# Interface mutations in a minibinder designed against RsfS

Target, ribosomal silencing factor RsfS from Eubacteriales: MELDHKMLNQVVGYIEDKKGGDITLLSLKGISVVTDYCFIVTGNTATQVKAITDHLEEKLPEMGIPIIHLEGLPEAKWVLMDCGGDLVIHIMTPDQREFYQLERLWKDAEVVALEAMKH

Starting minibinder, 91 residues: GRKELIRRPIELIREAVRAKSEGRLKELRRLWRKMLEALIPIKEALPLEELEEALDIIHEAISAIVPYDPEYKEKAEEQIRKLEEIIERLQ

Predicted complex (target, then binder):
């Protein structure tokens, strides 16, 4: 399945339904062998990270986006959702996001600007 | 001790290089997270300077291995040597 901007905007909507913030979307097409798109998202508490995760777990399969692996539960300080070869979603508390600095990993990645991410 | 905490990222970098060289991409997707998670116990045990060095080294190793980079083996080995230097300083 190929992800397009309409589907990616919908994913942003689901994240925001549970008050996820500081949403960064990177395109790794042509750069990485492991995924096409990478979301990095802040949930302000472990409870909020869990809520965002649960919501995406419910909604993404309805869109035809499989979830093949989850890591980071039950602590919910940093959750990785592996959505196959097309998408990975990182949901992190602020201290975890600041410490790991995942955006540095992808220095050559295109930062994707979606309409839903404007605030 | 503290030396064993730094040996864990070294082992993970080597495992990731093998996974990439053997085309095991599902495994590689999980290994780079494990490399970062190995810093959690180090965060509590190391002085700030060594912790920042270890984080930078692990970022560079992941940046060499996960993207397409034909020199990934050499770059990963360089980062392993930097981690080994930190181990030598931890007396």
């Amino acid at each position: 399945m190929e992800l397009d901007h309409k589907m990616l905007n919908q994913v942003v909507g689901y994240i925001e339904d549970k008050k996820g913030g500081d949403i960064t979307l990177l395109s790794l097409k042509g750069i990485s062998v492991v995924t096409d798109y990478c979301f990095i998202v802040t949930g302000n508490t472990a409870t909020q990270v869990k809520a965002i995760t649960d919501h995406l777990e419910e909604k993404l399969p309805e869109m035809g986006i499989p979830i093949i692996h989850l890591e980071g539960l039950p602590e919910a300080k940093w959750v990785l959702m592996d959505c196959g070869g097309d998408l990975v979603i990182h949901i992190m508390t602020p201290d975890q996001r600041e410490f790991y600095q995942l955006e540095r990993l992808w220095k050559d990645a295109e930062v994707v600007a979606l309409e839903a991410m404007k605030h | 001790g503290r030396k064993e905490l730094i040996r864990r990222p070294i082992e993970l970098i080597r495992e990731a290089v093998r996974a990439k060289s053997e085309g095991r991409l599902k495994e590689l997707r999980r290994l780079w997270r494990k490399m970062l998670e190995a810093l959690i116990p180090i965060k509590e045990a190391l002085p700030l300077e060594e912790l920042e060095e270890a984080l930078d080294i692990i970022h560079e190793a992941i940046s060499a291995i996960v993207p397409y980079d034909p020199e990934y083996k050499e770059k990963a080995e360089e980062q392993i040597r930097k981690l080994e230097e930190i181990i030598e300083r931890l007396q």

The site on the target comprised a strand surface carrying E71, W78, L80, D82 and V88, a loop from G30 to T35, and a mostly helical stretch from D95 to W106. The binder faced it with helices 2 and 3 and the loop after helix 3.

All structures and outcomes were computed, and none was checked by experiment. Every mutation was in the binder, and each mutant was compared with the parent sequence, meaning the best design up to that point.

## 1. R33→F and E37→F

Together, R33→F and E37→F in helix 2 were expected to help greatly. R33 had lain against target W78 and L80, with a salt bridge to E71 and a hydrogen bond to the W78 backbone, while E37 had put a like charge near target E71. F33 instead met target L80, D82 and V88, and F37 covered target E71, W78 and L80. Relieving repulsion and burying nonpolar surface probably outweighed the lost polar bonds, although neither mutation could be credited alone. Both entered the parent sequence.

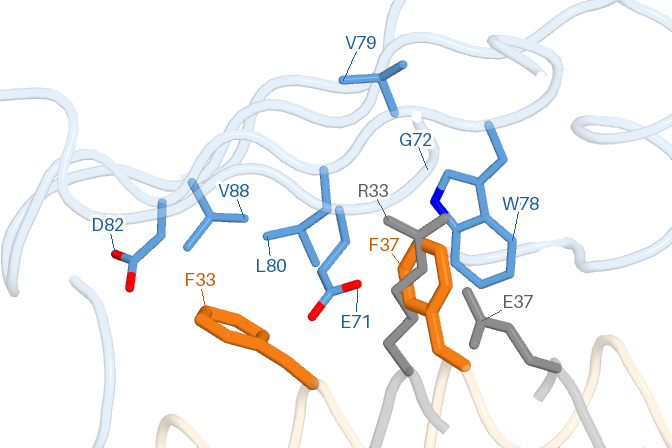
R33→F and E37→F, with old side chains in gray, new ones in orange, and target residues including E71, W78, L80 and V88 in blue. Only one of the repeated predictions is pictured each time, with dashes for its possible hydrogen bonds; the discussion ignores those that don't recur across predictions.

## 2. L36→F

By the model, L36→F in helix 2 made binding far less likely. Leucine had touched target W78, and phenylalanine also reached H90, L102 and L105. However, binder Y68 lost its backbone hydrogen bond with target I31, suggesting that the ring altered how the binder sat. L36 was retained.

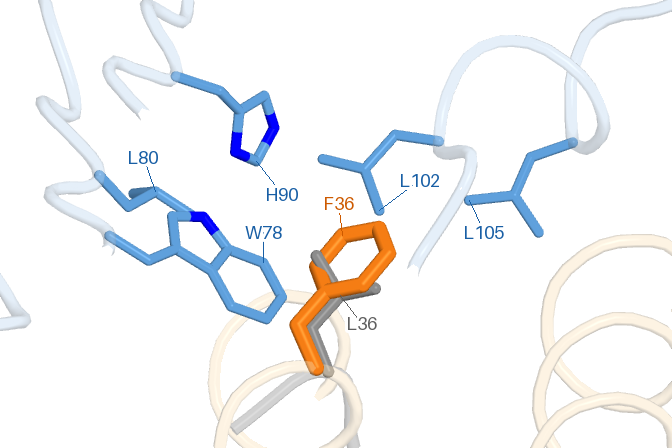
L36→F among target W78, H90, L102 and L105.

## 3. R30→M

R30→M in helix 2 was expected to make little difference. Both side chains rested on target H69, so the positive charge appeared unnecessary for that contact. The parent sequence was unchanged.

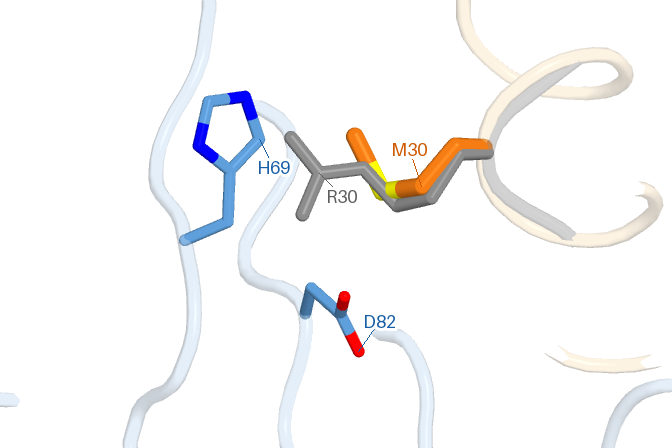
R30→M with target H69 and D82.

## 4. K43→R

The K43→R mutant was more likely to bind, by the model. Lysine at this helix 2 position had leaned on target F99 and Y100. Arginine kept the F99 contact and added a salt bridge to target D95 and a hydrogen bond to Q96, plausibly through its longer reach and multiple hydrogen bond donors. R43 was carried forward.

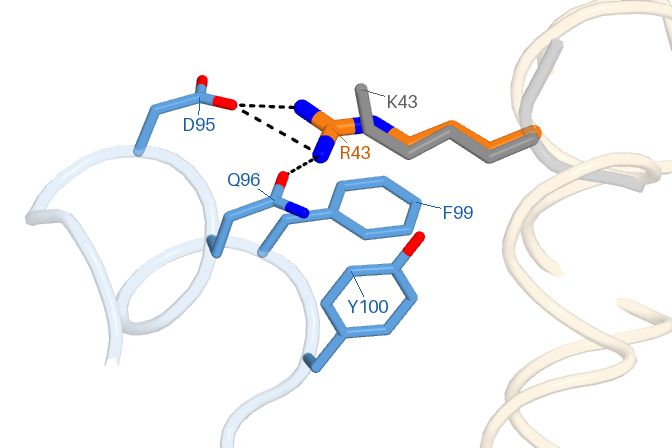
K43→R with target D95, Q96, F99 and Y100.

## 5. L25→I and F37→V

Combining L25→I and F37→V in helix 2 was expected to hurt badly. I25 only grazed target V33, which leucine had packed against, and V37 kept target E71 but lost W78 and L80. Valine was probably too short to cover the strands, though its effect was not separated from that of I25. Neither was kept.

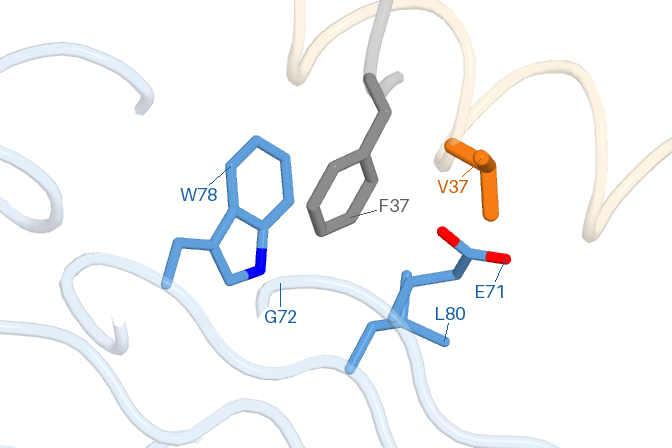
F37→V with target E71, G72, W78 and L80.

## 6. R43→M

R43→M left the design far less likely to bind in the model and was dropped. Methionine, long but uncharged, gave up arginine's interactions with target D95, Q96 and F99 and merely brushed Q96 and Y100. Length alone seemed insufficient without the charged tip.

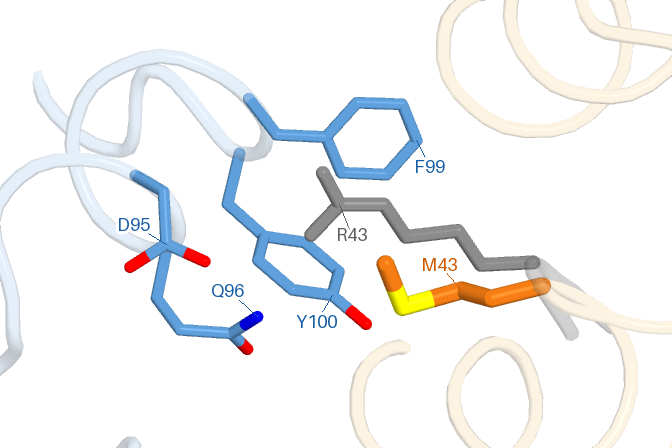
R43→M beside target D95, Q96, F99 and Y100.

## 7. F37→L and Y68→F

F37→L with Y68→F was expected to hurt substantially. Like valine, L37 retained only target E71. In the binder loop, Y68 had lain along target G30 to V33 and formed a backbone hydrogen bond with I31, whereas F68 made only glancing contact with target I31 and V33. The missing ring at 37, the missing hydroxyl at 68, or both could have been responsible. The parent sequence stood.

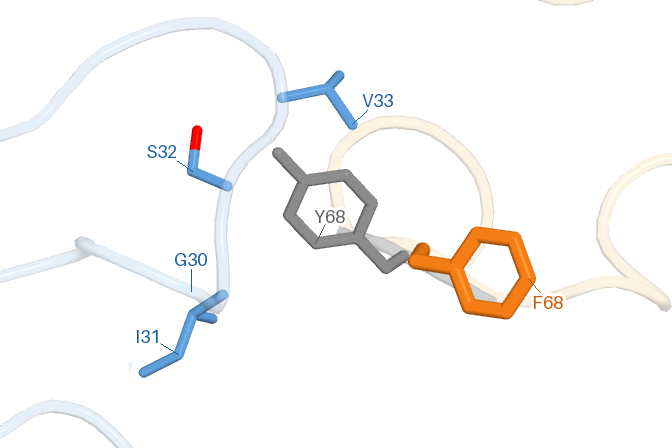
Y68→F beside target G30, I31, S32 and V33.

## 8. L28→Y

With L28→Y in helix 2, the model made binding less likely. Tyrosine kept leucine's contact with target V34 and added V33, but binder L51 left target F99 and binder D56 lost its salt bridge to target R104. The bulkier side chain may have shifted the wider interface, and it was not adopted.

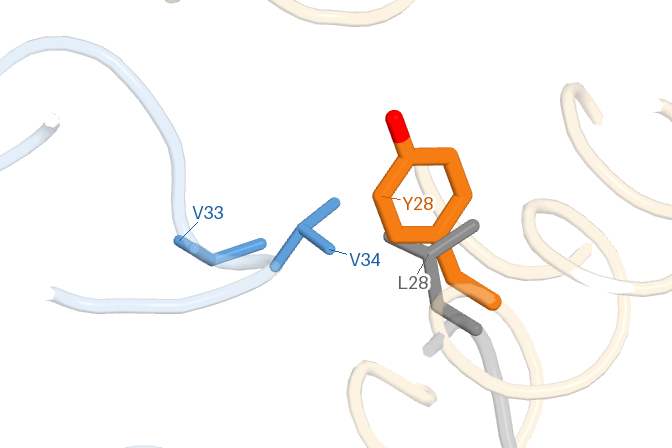
L28→Y with target V33 and V34.

## 9. R43→V

R43→V was expected to hurt greatly, so arginine stayed. Valine packed against target F99 and Y100 but could not bond to D95 or Q96. As with methionine, a nonpolar side chain appeared to be a poor substitute for those polar links.

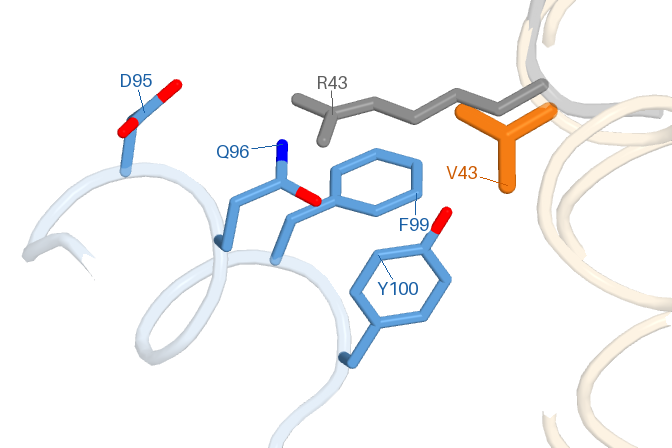
R43→V near target D95, Q96, F99 and Y100.

## 10. Y68→N

The Y68→N mutant was less likely to bind, according to the model, and was set aside. Asparagine preserved the backbone hydrogen bond with target I31 but lost tyrosine's packing along G30 to V33. This suggested that the large side chain contributed beyond the backbone pairing.

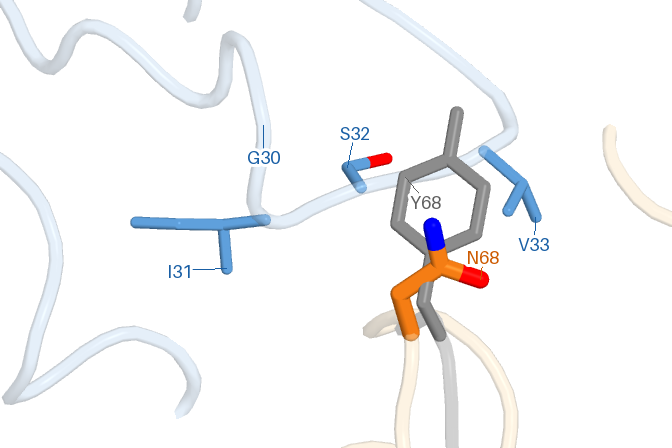
Y68→N with target residues G30 to V33.

## 11. R43→S and Y68→Q

Pairing R43→S with Y68→Q made predicted binding much less likely. S43 exchanged arginine's contacts for a hydrogen bond to target Y100. Q68 kept the backbone bond with target I31 but packed only against V33. Both mutations thinned the interface, leaving their shares of the loss unresolved, and neither was retained.

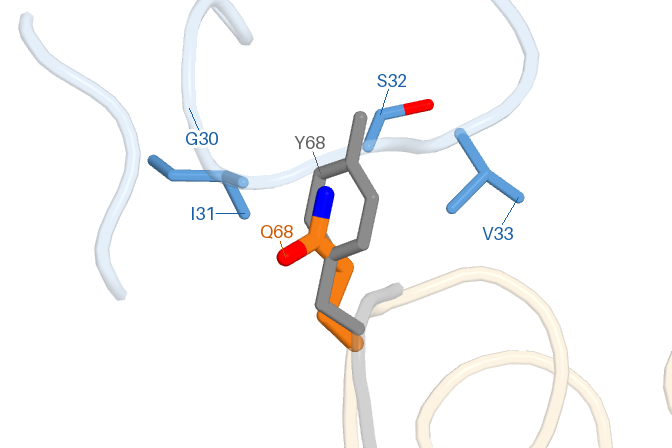
Y68→Q alongside target residues G30 to V33.

## 12. P41→R and Y68→R

P41→R plus Y68→R was expected to hurt severely. Position 41 in helix 2 had no persistent target contact with either residue. R68 only skimmed target G30, I31 and V33 and lacked the backbone bond, while binder F37 lost target W78. A poorer loop fit was a plausible cause, but an indirect effect of replacing proline could not be excluded. Both were discarded.

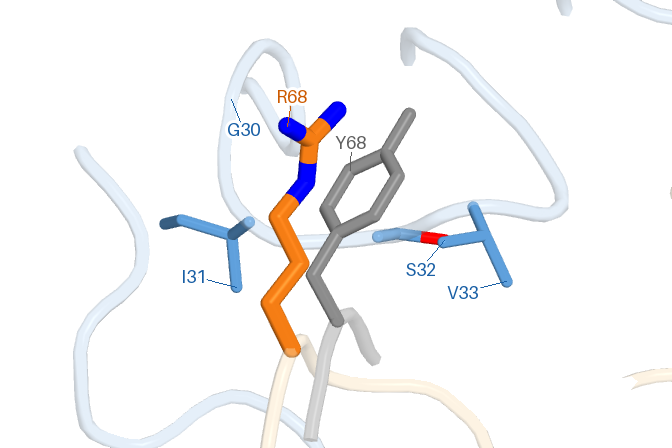
Y68→R near target residues G30 to V33.

## 13. S63→G

S63→G in helix 3 was expected neither to help nor to hurt appreciably. Glycine removed serine's hydrogen bond to the backbone of target L105 and made no lasting contact, so that bond appeared dispensable. The parent sequence kept S63.

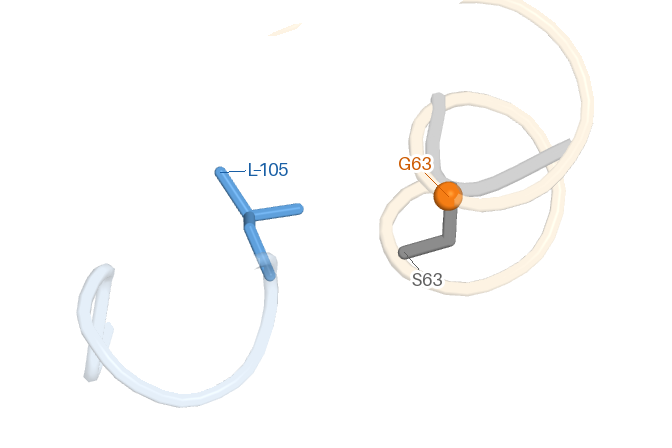
S63→G with target L105.

## 14. W32→D

The W32→D mutant was about as likely to bind as the parent sequence, by the model. Tryptophan in helix 2 had contacted target V34, T35, V88 and W106, whereas aspartate scarcely reached V34 and W106. The contacts did not explain why so large a change was tolerated. W32 remained.

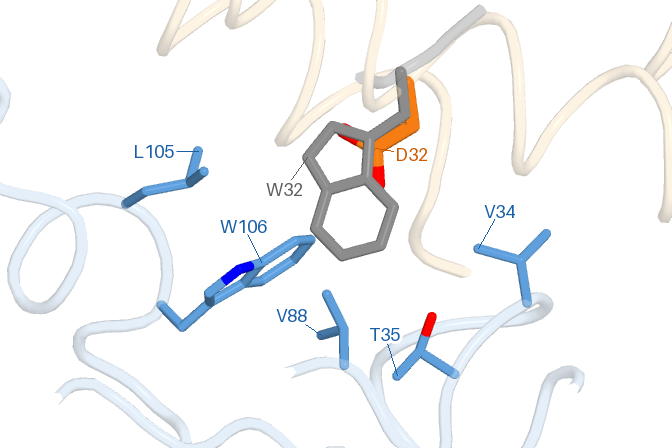
W32→D among target V34, T35, V88 and W106.

## 15. L36→V

L36→V was expected to hurt a great deal and was not kept. Valine still touched target W78, but the backbone bond between binder Y68 and target I31 disappeared, as it had with F36. With both a larger and a smaller residue disfavored, leucine's shape may have helped seat the binder.

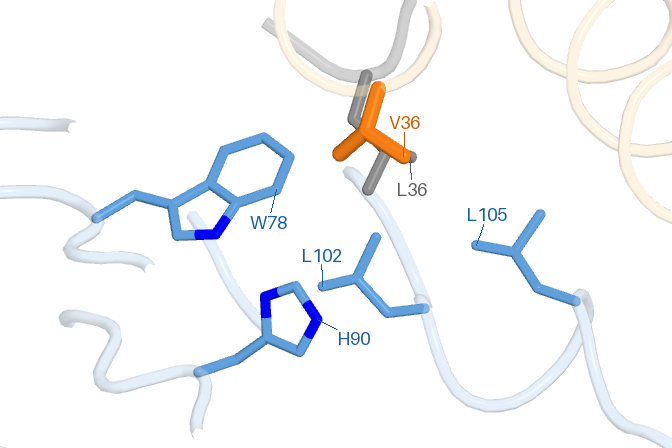
L36→V with target W78, H90, L102 and L105.

## 16. L28→D

In the model, binding became far less likely with L28→D. Aspartate lost leucine's contact with target V34, and binder V66 lost its backbone hydrogen bond with target V33. A short, charged side chain probably suited these nonpolar loop residues poorly. Leucine was retained.

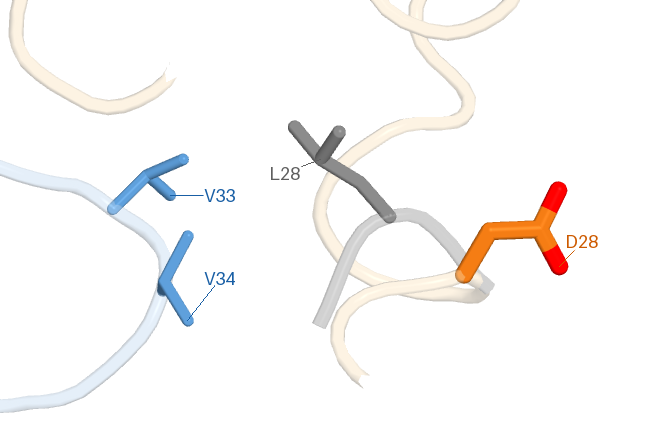
L28→D beside target V33 and V34.

## 17. P67→T

P67→T in the binder loop was expected to help. In the parent sequence, proline had contacted target I31; threonine touched both I31 and W106. The added packing, or release of proline's backbone constraint, may have improved the fit. T67 was carried forward.

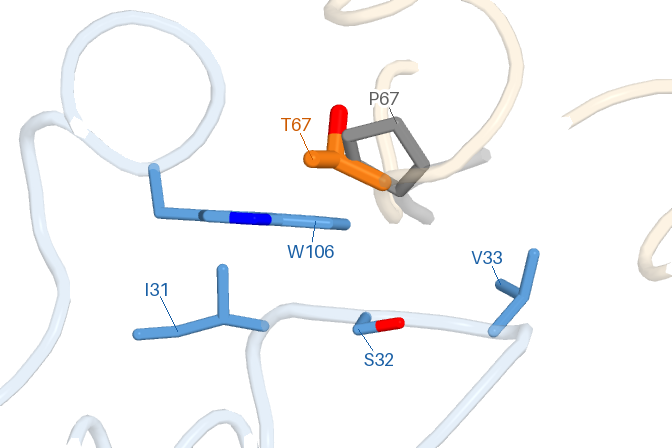
P67→T with target I31, S32, V33 and W106.

## Final design and target preferences

Best design overall: GRKELIRRPIELIREAVRAKSEGRLKELRRLWFKMLFALIPIREALPLEELEEALDIIHEAISAIVTYDPEYKEKAEEQIRKLEEIIERLQ

It carried R33→F, E37→F, K43→R and P67→T and, by the model, was far more likely to bind than the starting design, with a confidently predicted interface.

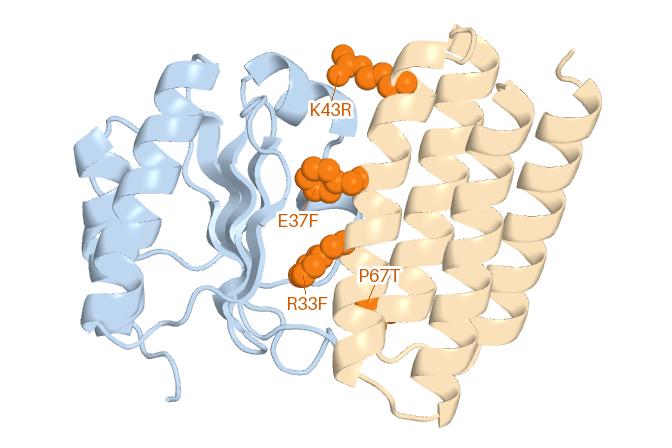
The final complex, with the target in pale blue, the binder in pale orange, and side chains that differ from the start as orange spheres.

Over the target strands around W78, L80 and V88, the predictions favored nonpolar cover from binder F33 and F37, supported as a pair, and a medium-sized leucine at 36. Facing target D95 and Q96, they favored arginine at 43. Along the target loop, they preferred leucine at 28, threonine at 67 and tyrosine at 68, which combined side-chain packing with backbone pairing. Binder R29, D56, H59 and V66 also made polar contacts but were never varied, while positions 30, 32 and 63 each tolerated the one substitution tried.

The predictions argued against uncharged residues at binder position 43, larger or smaller side chains at 36, bulk or negative charge at 28, and replacing Y68. Acidic or smaller aliphatic residues at 37 also looked unfavorable, though only on evidence from double mutants.